# Reading mutations in a minibinder against a DUF4313 protein

The target is a DUF4313 domain-containing protein from Bacillota.

Target sequence: MDENLKIVPFKWELGEEKVSLHIGEYQYDDRLYIGITSHGEDGPEPFADMTVNLPAFSLEPNEAFINGDISRDLLAFIKENKLGKVLPYTVKQGFGKYSVVAFDLEKLKEFDPKGIAEFKKSHDIPDKQPRKQKQKSKGIDR

Starting minibinder: SFKAFAREMYRRYIRNLSPEGQSEIMAFIRELLADPNLSEAEKMRRLRAAIAQAQKDYPPDPADAPRQ

Folding the sequences together gives this model.
């Protein structure tokens, strides 16, 4: 296991999990996919998808629809971990009502740097160059 | 307990349904959790039956499959 794997608590209506995030793409249209892996006594196991793909609706590359079945708990998690900004609208499809989040790709990089690097490459999103003066003083941190 | 059973059903089955099916089953779980008149065994039986039906009605959506 990668020693830098970020594991955080995820509290939801049926329990609490220790989770890591996997960042990738949907096969159908290369949209942002965020999966949740739980870490328990049996080791890492797929737990849930944070995102859902609704191809009929438009998104910017860093945006994704949020899985509606646990969306309150997912939105709380997203806010607590500063993963992105919840946009002020929802879309409806079938029984589901889906929030949209504009994710902060740099924050997501803390959870899966390899996945984010590949996502940026696939979408022609420039990766950040090494900062030659990001520590001009110690006050630049945010 | 029913809550622990529901969590396991989510991990094994519910998360693999189409997004619409997931929403429907989670709504049903909430109804069962709130129902004071059903035994835990009856809640489990009803949830198992609902999942079996949802697997027929809401199979995985290929458009919702992440690249491996």
């Amino acid at each position: 296991m990668d020693e830098n794997l970020k594991i955080v608590p995820f509290k939801w209506e049926l329990g609490e999990e220790k989770v890591s995030l996997h960042i990738g793409e949907y096969q159908y249209d290369d949209r942002l996919y965020i999966g949740i892996t739980s870490h328990g006594e049996d080791g890492p196991e797929p737990f849930a998808d944070m995102t859902v793909n609704l191809p009929a609706f438009s998104l910017e590359p860093n945006e994704a629809f949020i899985n509606g079945d646990i969306s309150r708990d997912l939105l709380a998690f997203i806010k607590e971990n500063k993963l992105g900004k919840v946009l002020p609208y929802t879309v409806k499809q079938g029984f589901g009502k889906y929030s949209v989040v504009a994710f902060d790709l740099e924050k997501l990089k803390e959870f899966d740097p390899k996945g984010i690097a590949e996502f940026k490459k696939s979408h022609d999103i420039p990766d950040k160059q090494p900062r030659k003066q990001k520590q001009k003083s110690k006050g630049i941190d945010r | 307990s029913f809550k622990a059973f529901a969590r396991e059903m989510y991990r094994r089955y519910i998360r693999n349904l189409s997004p619409e099916g997931q929403s429907e089953i989670m709504a049903f779980i909430r109804e069962l959790l709130a129902d004071p008149n059903l035994s835990e065994a009856e809640k489990m039986r009803r949830l198992r039956a609902a999942i079996a039906q949802a697997q027929k009605d809401y199979p995985p959506d290929p458009a919702d499959a992440p690249r491996q």

All structures and outcomes here are computed predictions, not measurements.

## Variant 1: Arg11 to Lys

With Arg11 to Lys introduced, the binder's predicted affinity rises. In the first helix, arginine forms a salt bridge with target Glu45. Lysine keeps that bridge and also pairs with target Glu17, hydrogen-bonds to target Ser38 and rests against target Phe47. Its compact charged tip may fit better between these acids. This variant becomes the incumbent, the design that receives the next mutation.

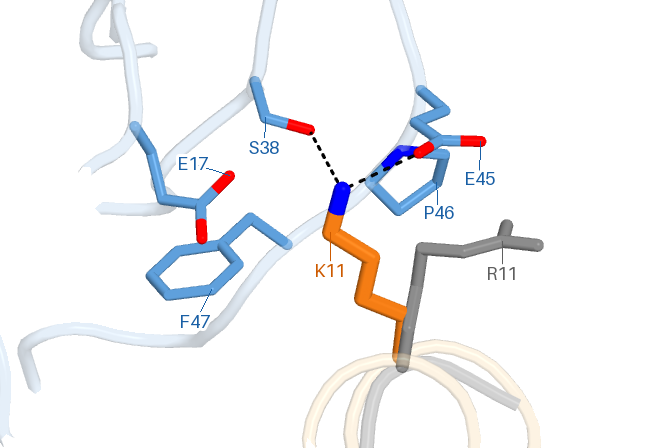
Binder Arg11 (gray) to Lys (orange), with target Glu17, Ser38, Glu45 and Phe47 in blue. Only one of the repeated predictions is pictured each time, with dashes for its possible hydrogen bonds; some don't hold up in repeat predictions, and the text doesn't count them.

## Variant 2: Arg67 to Glu

For this binder, Arg67 to Glu is predicted to hinder binding. Arg67, in the C-terminal tail, forms salt bridges with target Glu25 and Asp30 and lies against target Gln27. Glutamate gives these up, though it hydrogen-bonds to the backbone of target Glu25. A negative charge probably suits this acidic patch poorly. Arg67 stays.

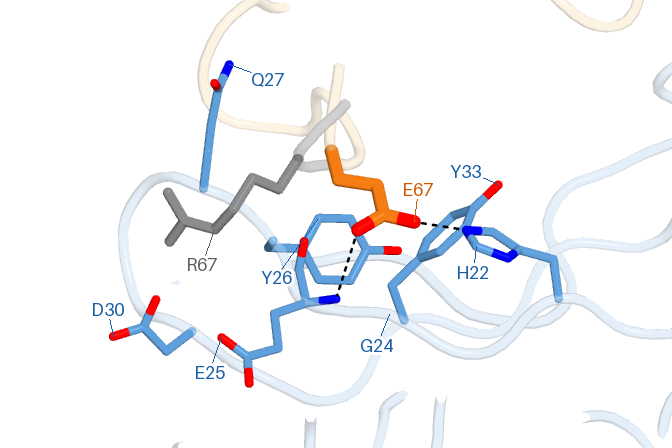
Binder Arg67 to Glu, with target Glu25, Gln27 and Asp30.

## Variant 3: Lys3 to Phe

The likely effect of Lys3 to Phe is weaker binding in the model. Early in the first helix, lysine touches target Leu14 and hydrogen-bonds to the backbone of target Glu13. Phenylalanine contacts the same residues without that bond, and binder Lys11 loses its bond to target Ser38. The rigid ring may be awkward to accommodate. The incumbent keeps Lys3.

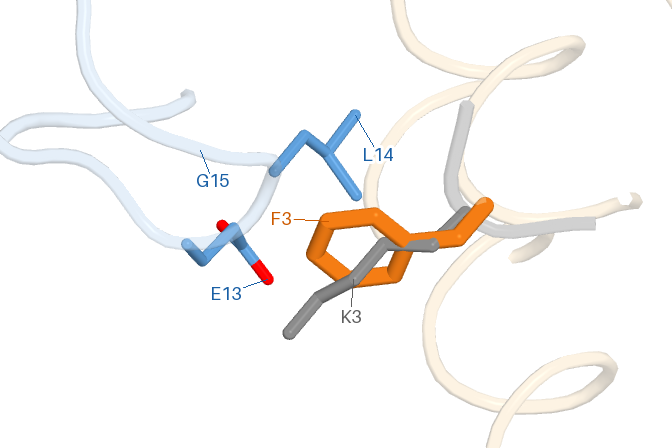
Binder Lys3 to Phe, beside target Glu13, Leu14 and Gly15.

## Variant 4: Ala63 to Asp

Ala63 to Asp in the binder is expected to leave affinity about the same. This tail alanine sits against target Tyr28 and Pro55, its backbone bonded to target Asn53. Aspartate retains only the tyrosine contact, but binder Asp64 is no longer close to the like-charged target Asp49, which may offset the losses. Ala63 remains.

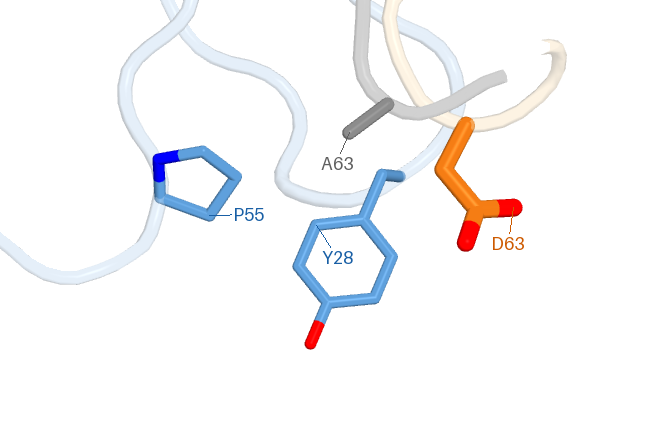
Binder Ala63 to Asp, with target Tyr28 and Pro55.

## Variant 5: Arg67 to Trp

Arg67 to Trp leaves the binder's predicted hold on the target looser than the incumbent's. Tryptophan touches and hydrogen-bonds to target Gln27, but the salt bridges to target Glu25 and Asp30 disappear, as does the bridge from binder Lys11 to target Glu45. Since an acid and an aromatic both fall short, positive charge appears to matter here. Arg67 is retained.

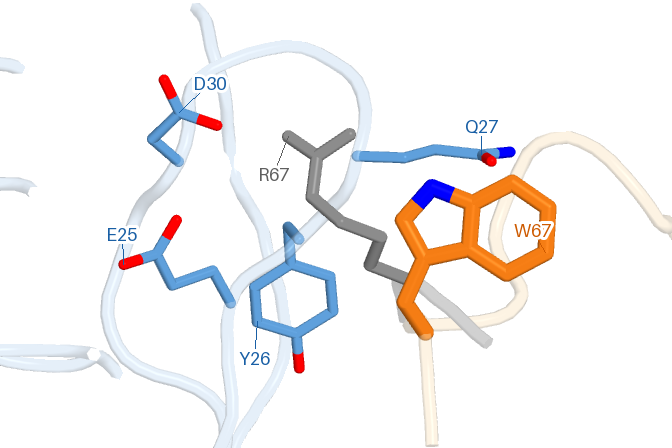
Binder Arg67 to Trp, near target Glu25, Tyr26, Gln27 and Asp30.

## Variant 6: Asp64 to Arg

With Asp64 to Arg introduced, computed affinity holds roughly steady. Arginine removes a negative charge near target Asp49 and lies against target Asn53, preserving the bond to that residue's backbone. Next door in the tail, however, binder Ala63 loses touch with target Asn53 and Pro55. Gains and losses may cancel, and the incumbent stands.

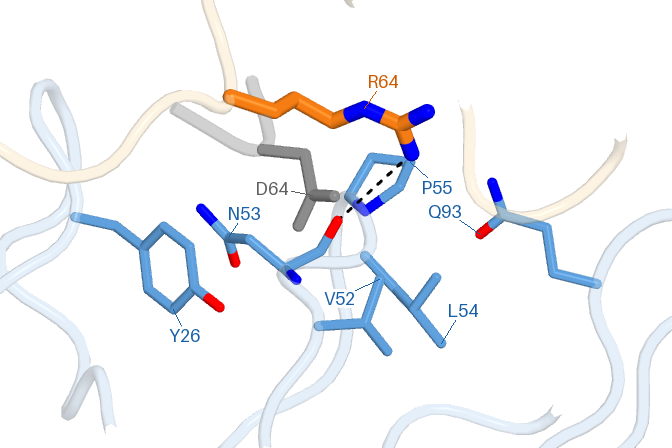
Binder Asp64 to Arg, with target Val52, Asn53 and Pro55.

## Variant 7: Glu20 to Asp

For this binder, Glu20 to Asp is predicted to help binding. From the second helix, glutamate only grazes target Phe95 and Tyr98. Aspartate settles against target Gly94 and Phe95 and hydrogen-bonds to the latter's backbone, while binder Tyr58 also reaches target Phe95. The charge is unchanged, so the shorter side chain probably fits this loop better. Although binder Tyr10 loses its bond to target Asp69, Asp20 joins Lys11 in the incumbent.

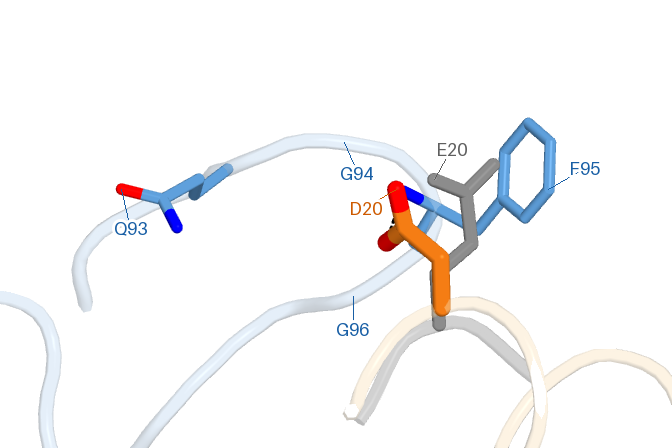
Binder Glu20 to Asp, beside target Gln93, Gly94, Phe95 and Gly96.

## Variant 8: Pro19 to Trp

The predicted effect of Pro19 to Trp is that binding gets weaker. Proline, early in the second helix, touches target Val52. Tryptophan additionally reaches target Asp49 and Asn67, while binder Ala63 parts from target Pro55. The added contacts do not explain the decline. Perhaps the ring crowds polar groups, or proline's rigidity helps start the helix. Pro19 stays.

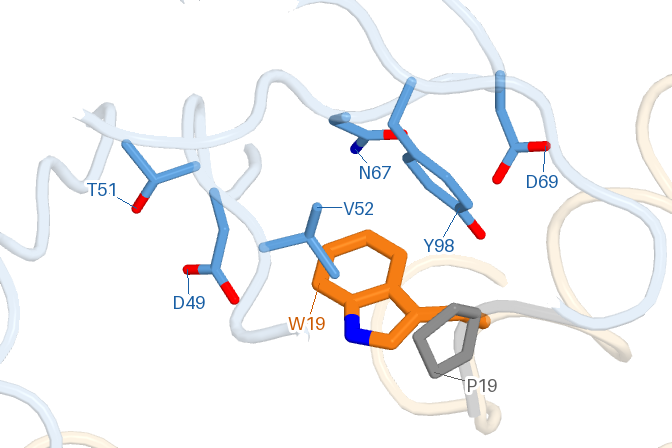
Binder Pro19 to Trp, with target Asp49, Val52 and Asn67.

## Variant 9: Ser23 to Ile

Ser23 to Ile in the binder is expected to raise affinity greatly. In the second helix, serine hydrogen-bonds to target Asp69. Isoleucine instead nestles against target Gly68, Phe95 and Tyr98, and binder Tyr10 regains its bond to target Asp69. Burying a branched hydrocarbon against aromatic rings plausibly outweighs serine's polar contacts. Ile23 is carried forward with Lys11 and Asp20.

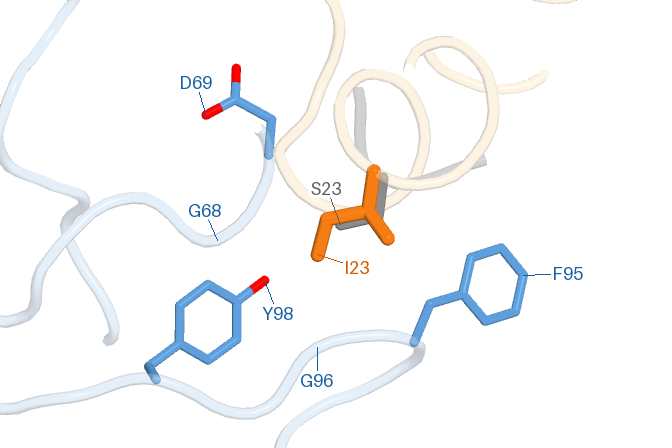
Binder Ser23 to Ile, among target Gly68, Asp69, Phe95 and Tyr98.

## Variant 10: Ala65 to Leu

Ala65 to Leu leaves the modelled hold on the target much as it was. Either residue joins the tail to target Gln27 through a hydrogen bond between backbones, and leucine's side chain finds no new partner. That may explain the indifference, although neighboring tail contacts shift. The incumbent keeps Ala65.

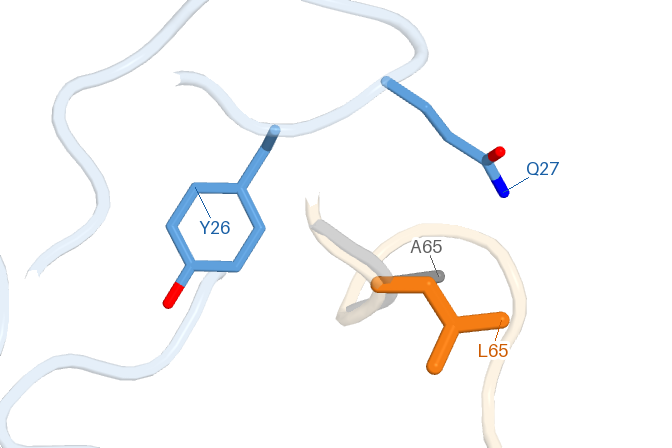
Binder Ala65 to Leu, alongside target Tyr26 and Gln27.

## Variant 11: Arg7 to Tyr

With Arg7 to Tyr introduced, predicted affinity falls. This first-helix arginine lies against target Trp12 and Leu14 and forms a salt bridge with target Glu17. Tyrosine touches target Trp12 and Phe47 and hydrogen-bonds to the same glutamate, but cannot balance its charge. Binder Lys11 also loses its links to target Glu17 and Ser38, so disrupted charge pairing is the likely cost. Arg7 remains.

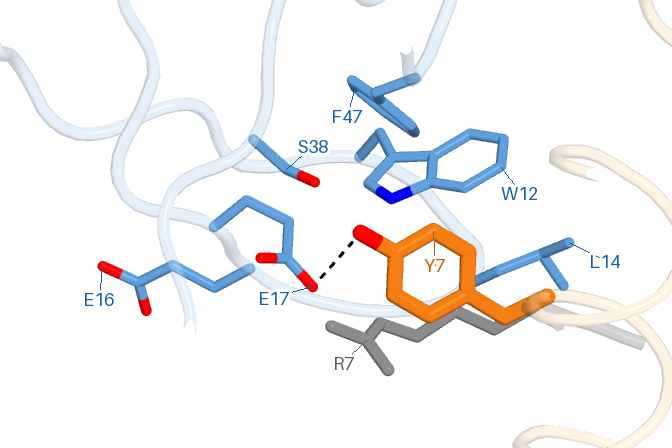
Binder Arg7 to Tyr, with target Trp12, Leu14, Glu17 and Phe47.

## Variant 12: Pro66 to Trp

For this binder, Pro66 to Trp is computed to be about neutral for binding. The tail proline rests on target Tyr33, and tryptophan extends that contact to target His22 and Tyr26. Meanwhile, binder Ala63 loses contact with target Tyr28, possibly cancelling any benefit from the broader footprint. Pro66 is retained.

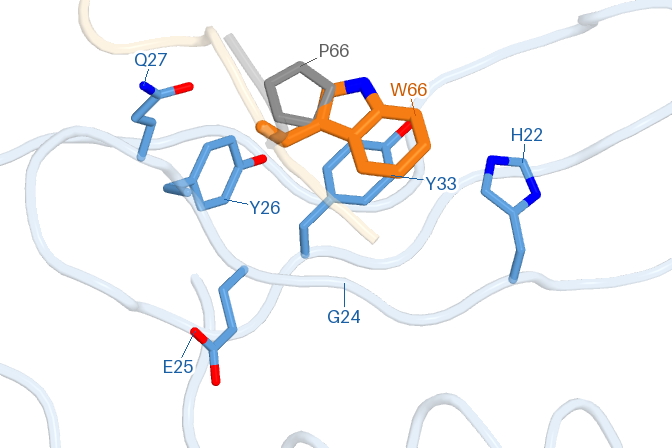
Binder Pro66 to Trp, near target His22, Tyr26 and Tyr33.

## Variant 13: Glu24 to Met

The expected effect of Glu24 to Met is that binding gets neither clearly stronger nor weaker. Both side chains reach from the second helix to target Phe95, and no other contact changes. A more hydrophobic residue apparently adds little here. Glu24 stays.

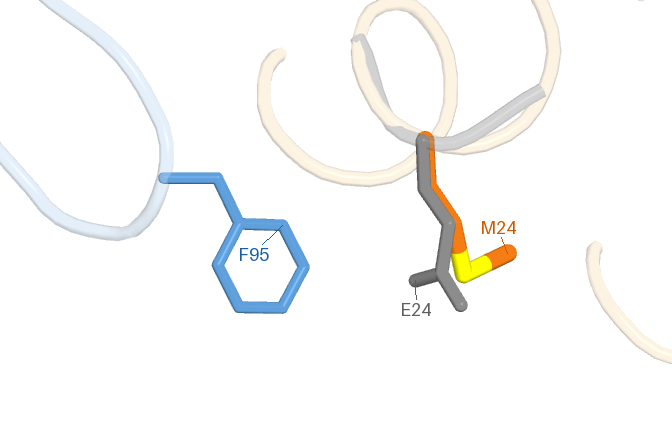
Binder Glu24 to Met, beside target Phe95.

## Variant 14: Ala63 to Leu

Ala63 to Leu in the binder is expected to leave affinity essentially intact. Leucine reproduces alanine's contacts with target Tyr28 and Pro55 and its backbone bond to target Asn53. Together with the aspartate variant, this suggests a tail position tolerant of both size and charge. The incumbent is unchanged.

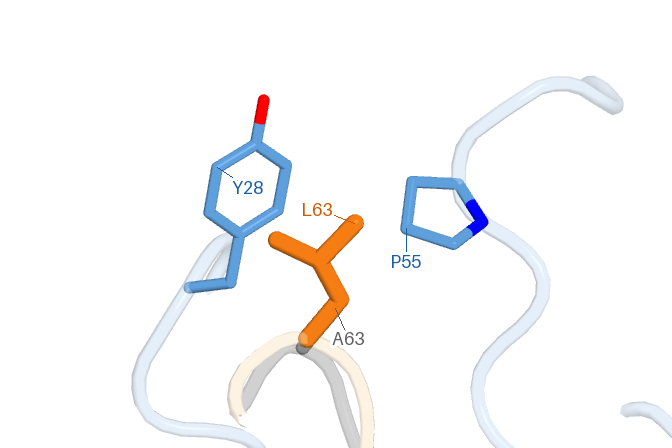
Binder Ala63 to Leu, with target Tyr28 and Pro55.

## Variant 15: Lys3 to Met

Lys3 to Met leaves the binder's predicted hold about level with the incumbent's. Methionine keeps the contact with target Leu14 but gives up the bond to the backbone of target Glu13. That bond therefore seems dispensable, and phenylalanine's earlier penalty more likely reflects its shape, though it was tested in a different incumbent. Lys3 remains.

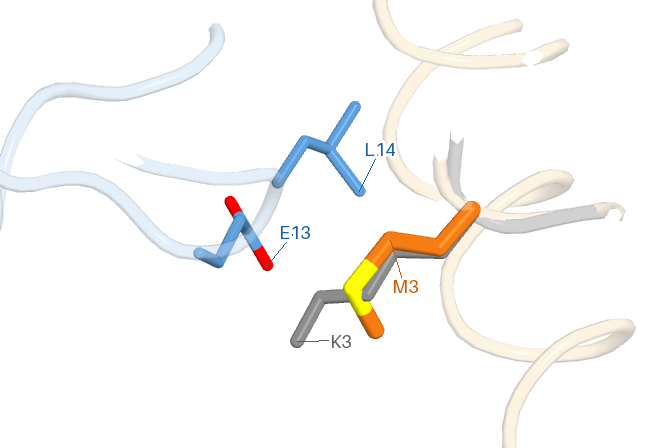
Binder Lys3 to Met, near target Glu13 and Leu14.

## Variant 16: Asp64 to Asn

With Asp64 to Asn introduced, modelled affinity barely moves. Asparagine preserves the tail's hydrogen bond to the backbone of target Asn53 and adds contact with that residue. Acidic, basic and neutral side chains have all made this bond, suggesting that charge matters little here. Asp64 stays.

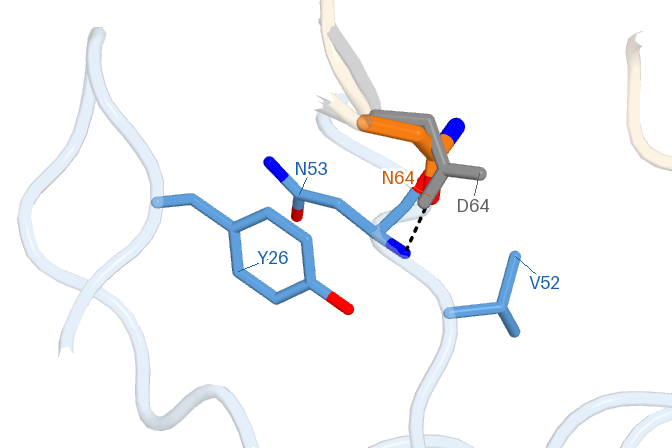
Binder Asp64 to Asn, with target Tyr26, Val52 and Asn53.

## Variant 17: Glu24 to Gln

For this binder, Glu24 to Gln is predicted to make little difference to binding. Glutamine leans on target Phe95 as glutamate and methionine do, so the contact seems not to need a charge. Binder Tyr10 loses contact with target Ile70 at no evident cost. The incumbent stands.

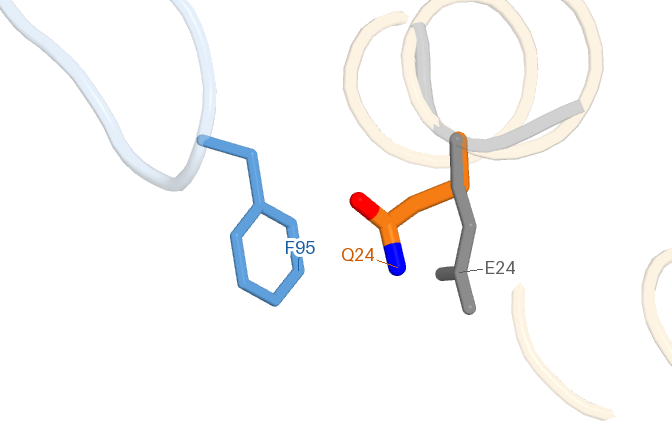
Binder Glu24 to Gln, beside target Phe95.

## The resulting design

The best design overall combines Arg11 to Lys, Glu20 to Asp and Ser23 to Ile. It is predicted to bind far better than the start, and its interface is modelled with confidence.

Final sequence: SFKAFAREMYKRYIRNLSPDGQIEIMAFIRELLADPNLSEAEKMRRLRAAIAQAQKDYPPDPADAPRQ

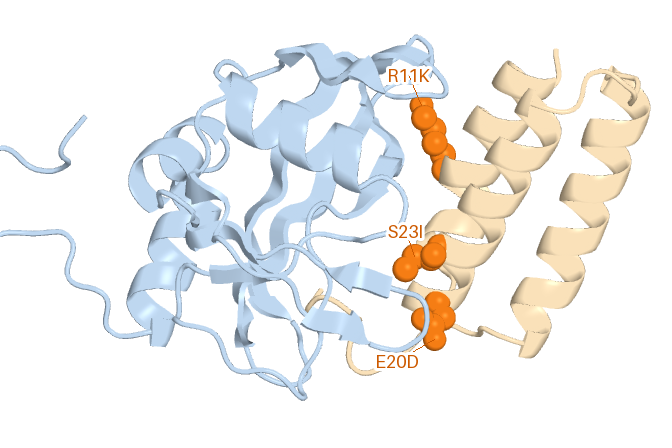
The final complex, with the target pale blue, the binder pale orange and the side chains of binder Lys11, Asp20 and Ile23 as orange spheres.

## What this target wants from a binder

The predictions favor positive charges facing the target's acids: binder Arg7 at target Glu17, binder Lys11 between target Glu17 and Glu45, and binder Arg67 at target Glu25 and Asp30. Around target Phe95, they favor a short hydrogen-bonding aspartate at binder position 20 and, above all, a hydrophobic isoleucine at 23.

Binder Tyr10, Arg15, Gln22, Met26 and Arg30 also line the modelled interface, around target Phe47 and Asp69, but their preferences are untested. Binder positions 24 and 63 to 66 accept the substitutions tried without clear gain, in the tail perhaps because backbone bonds do much of the work.

The predictions argue against removing the positive charge at binder positions 7 and 67, and against bulky aromatics at 3, where flexible lysine or methionine serves, or at 19, where proline is preferred. They favor matching charge and local shape over simply enlarging side chains.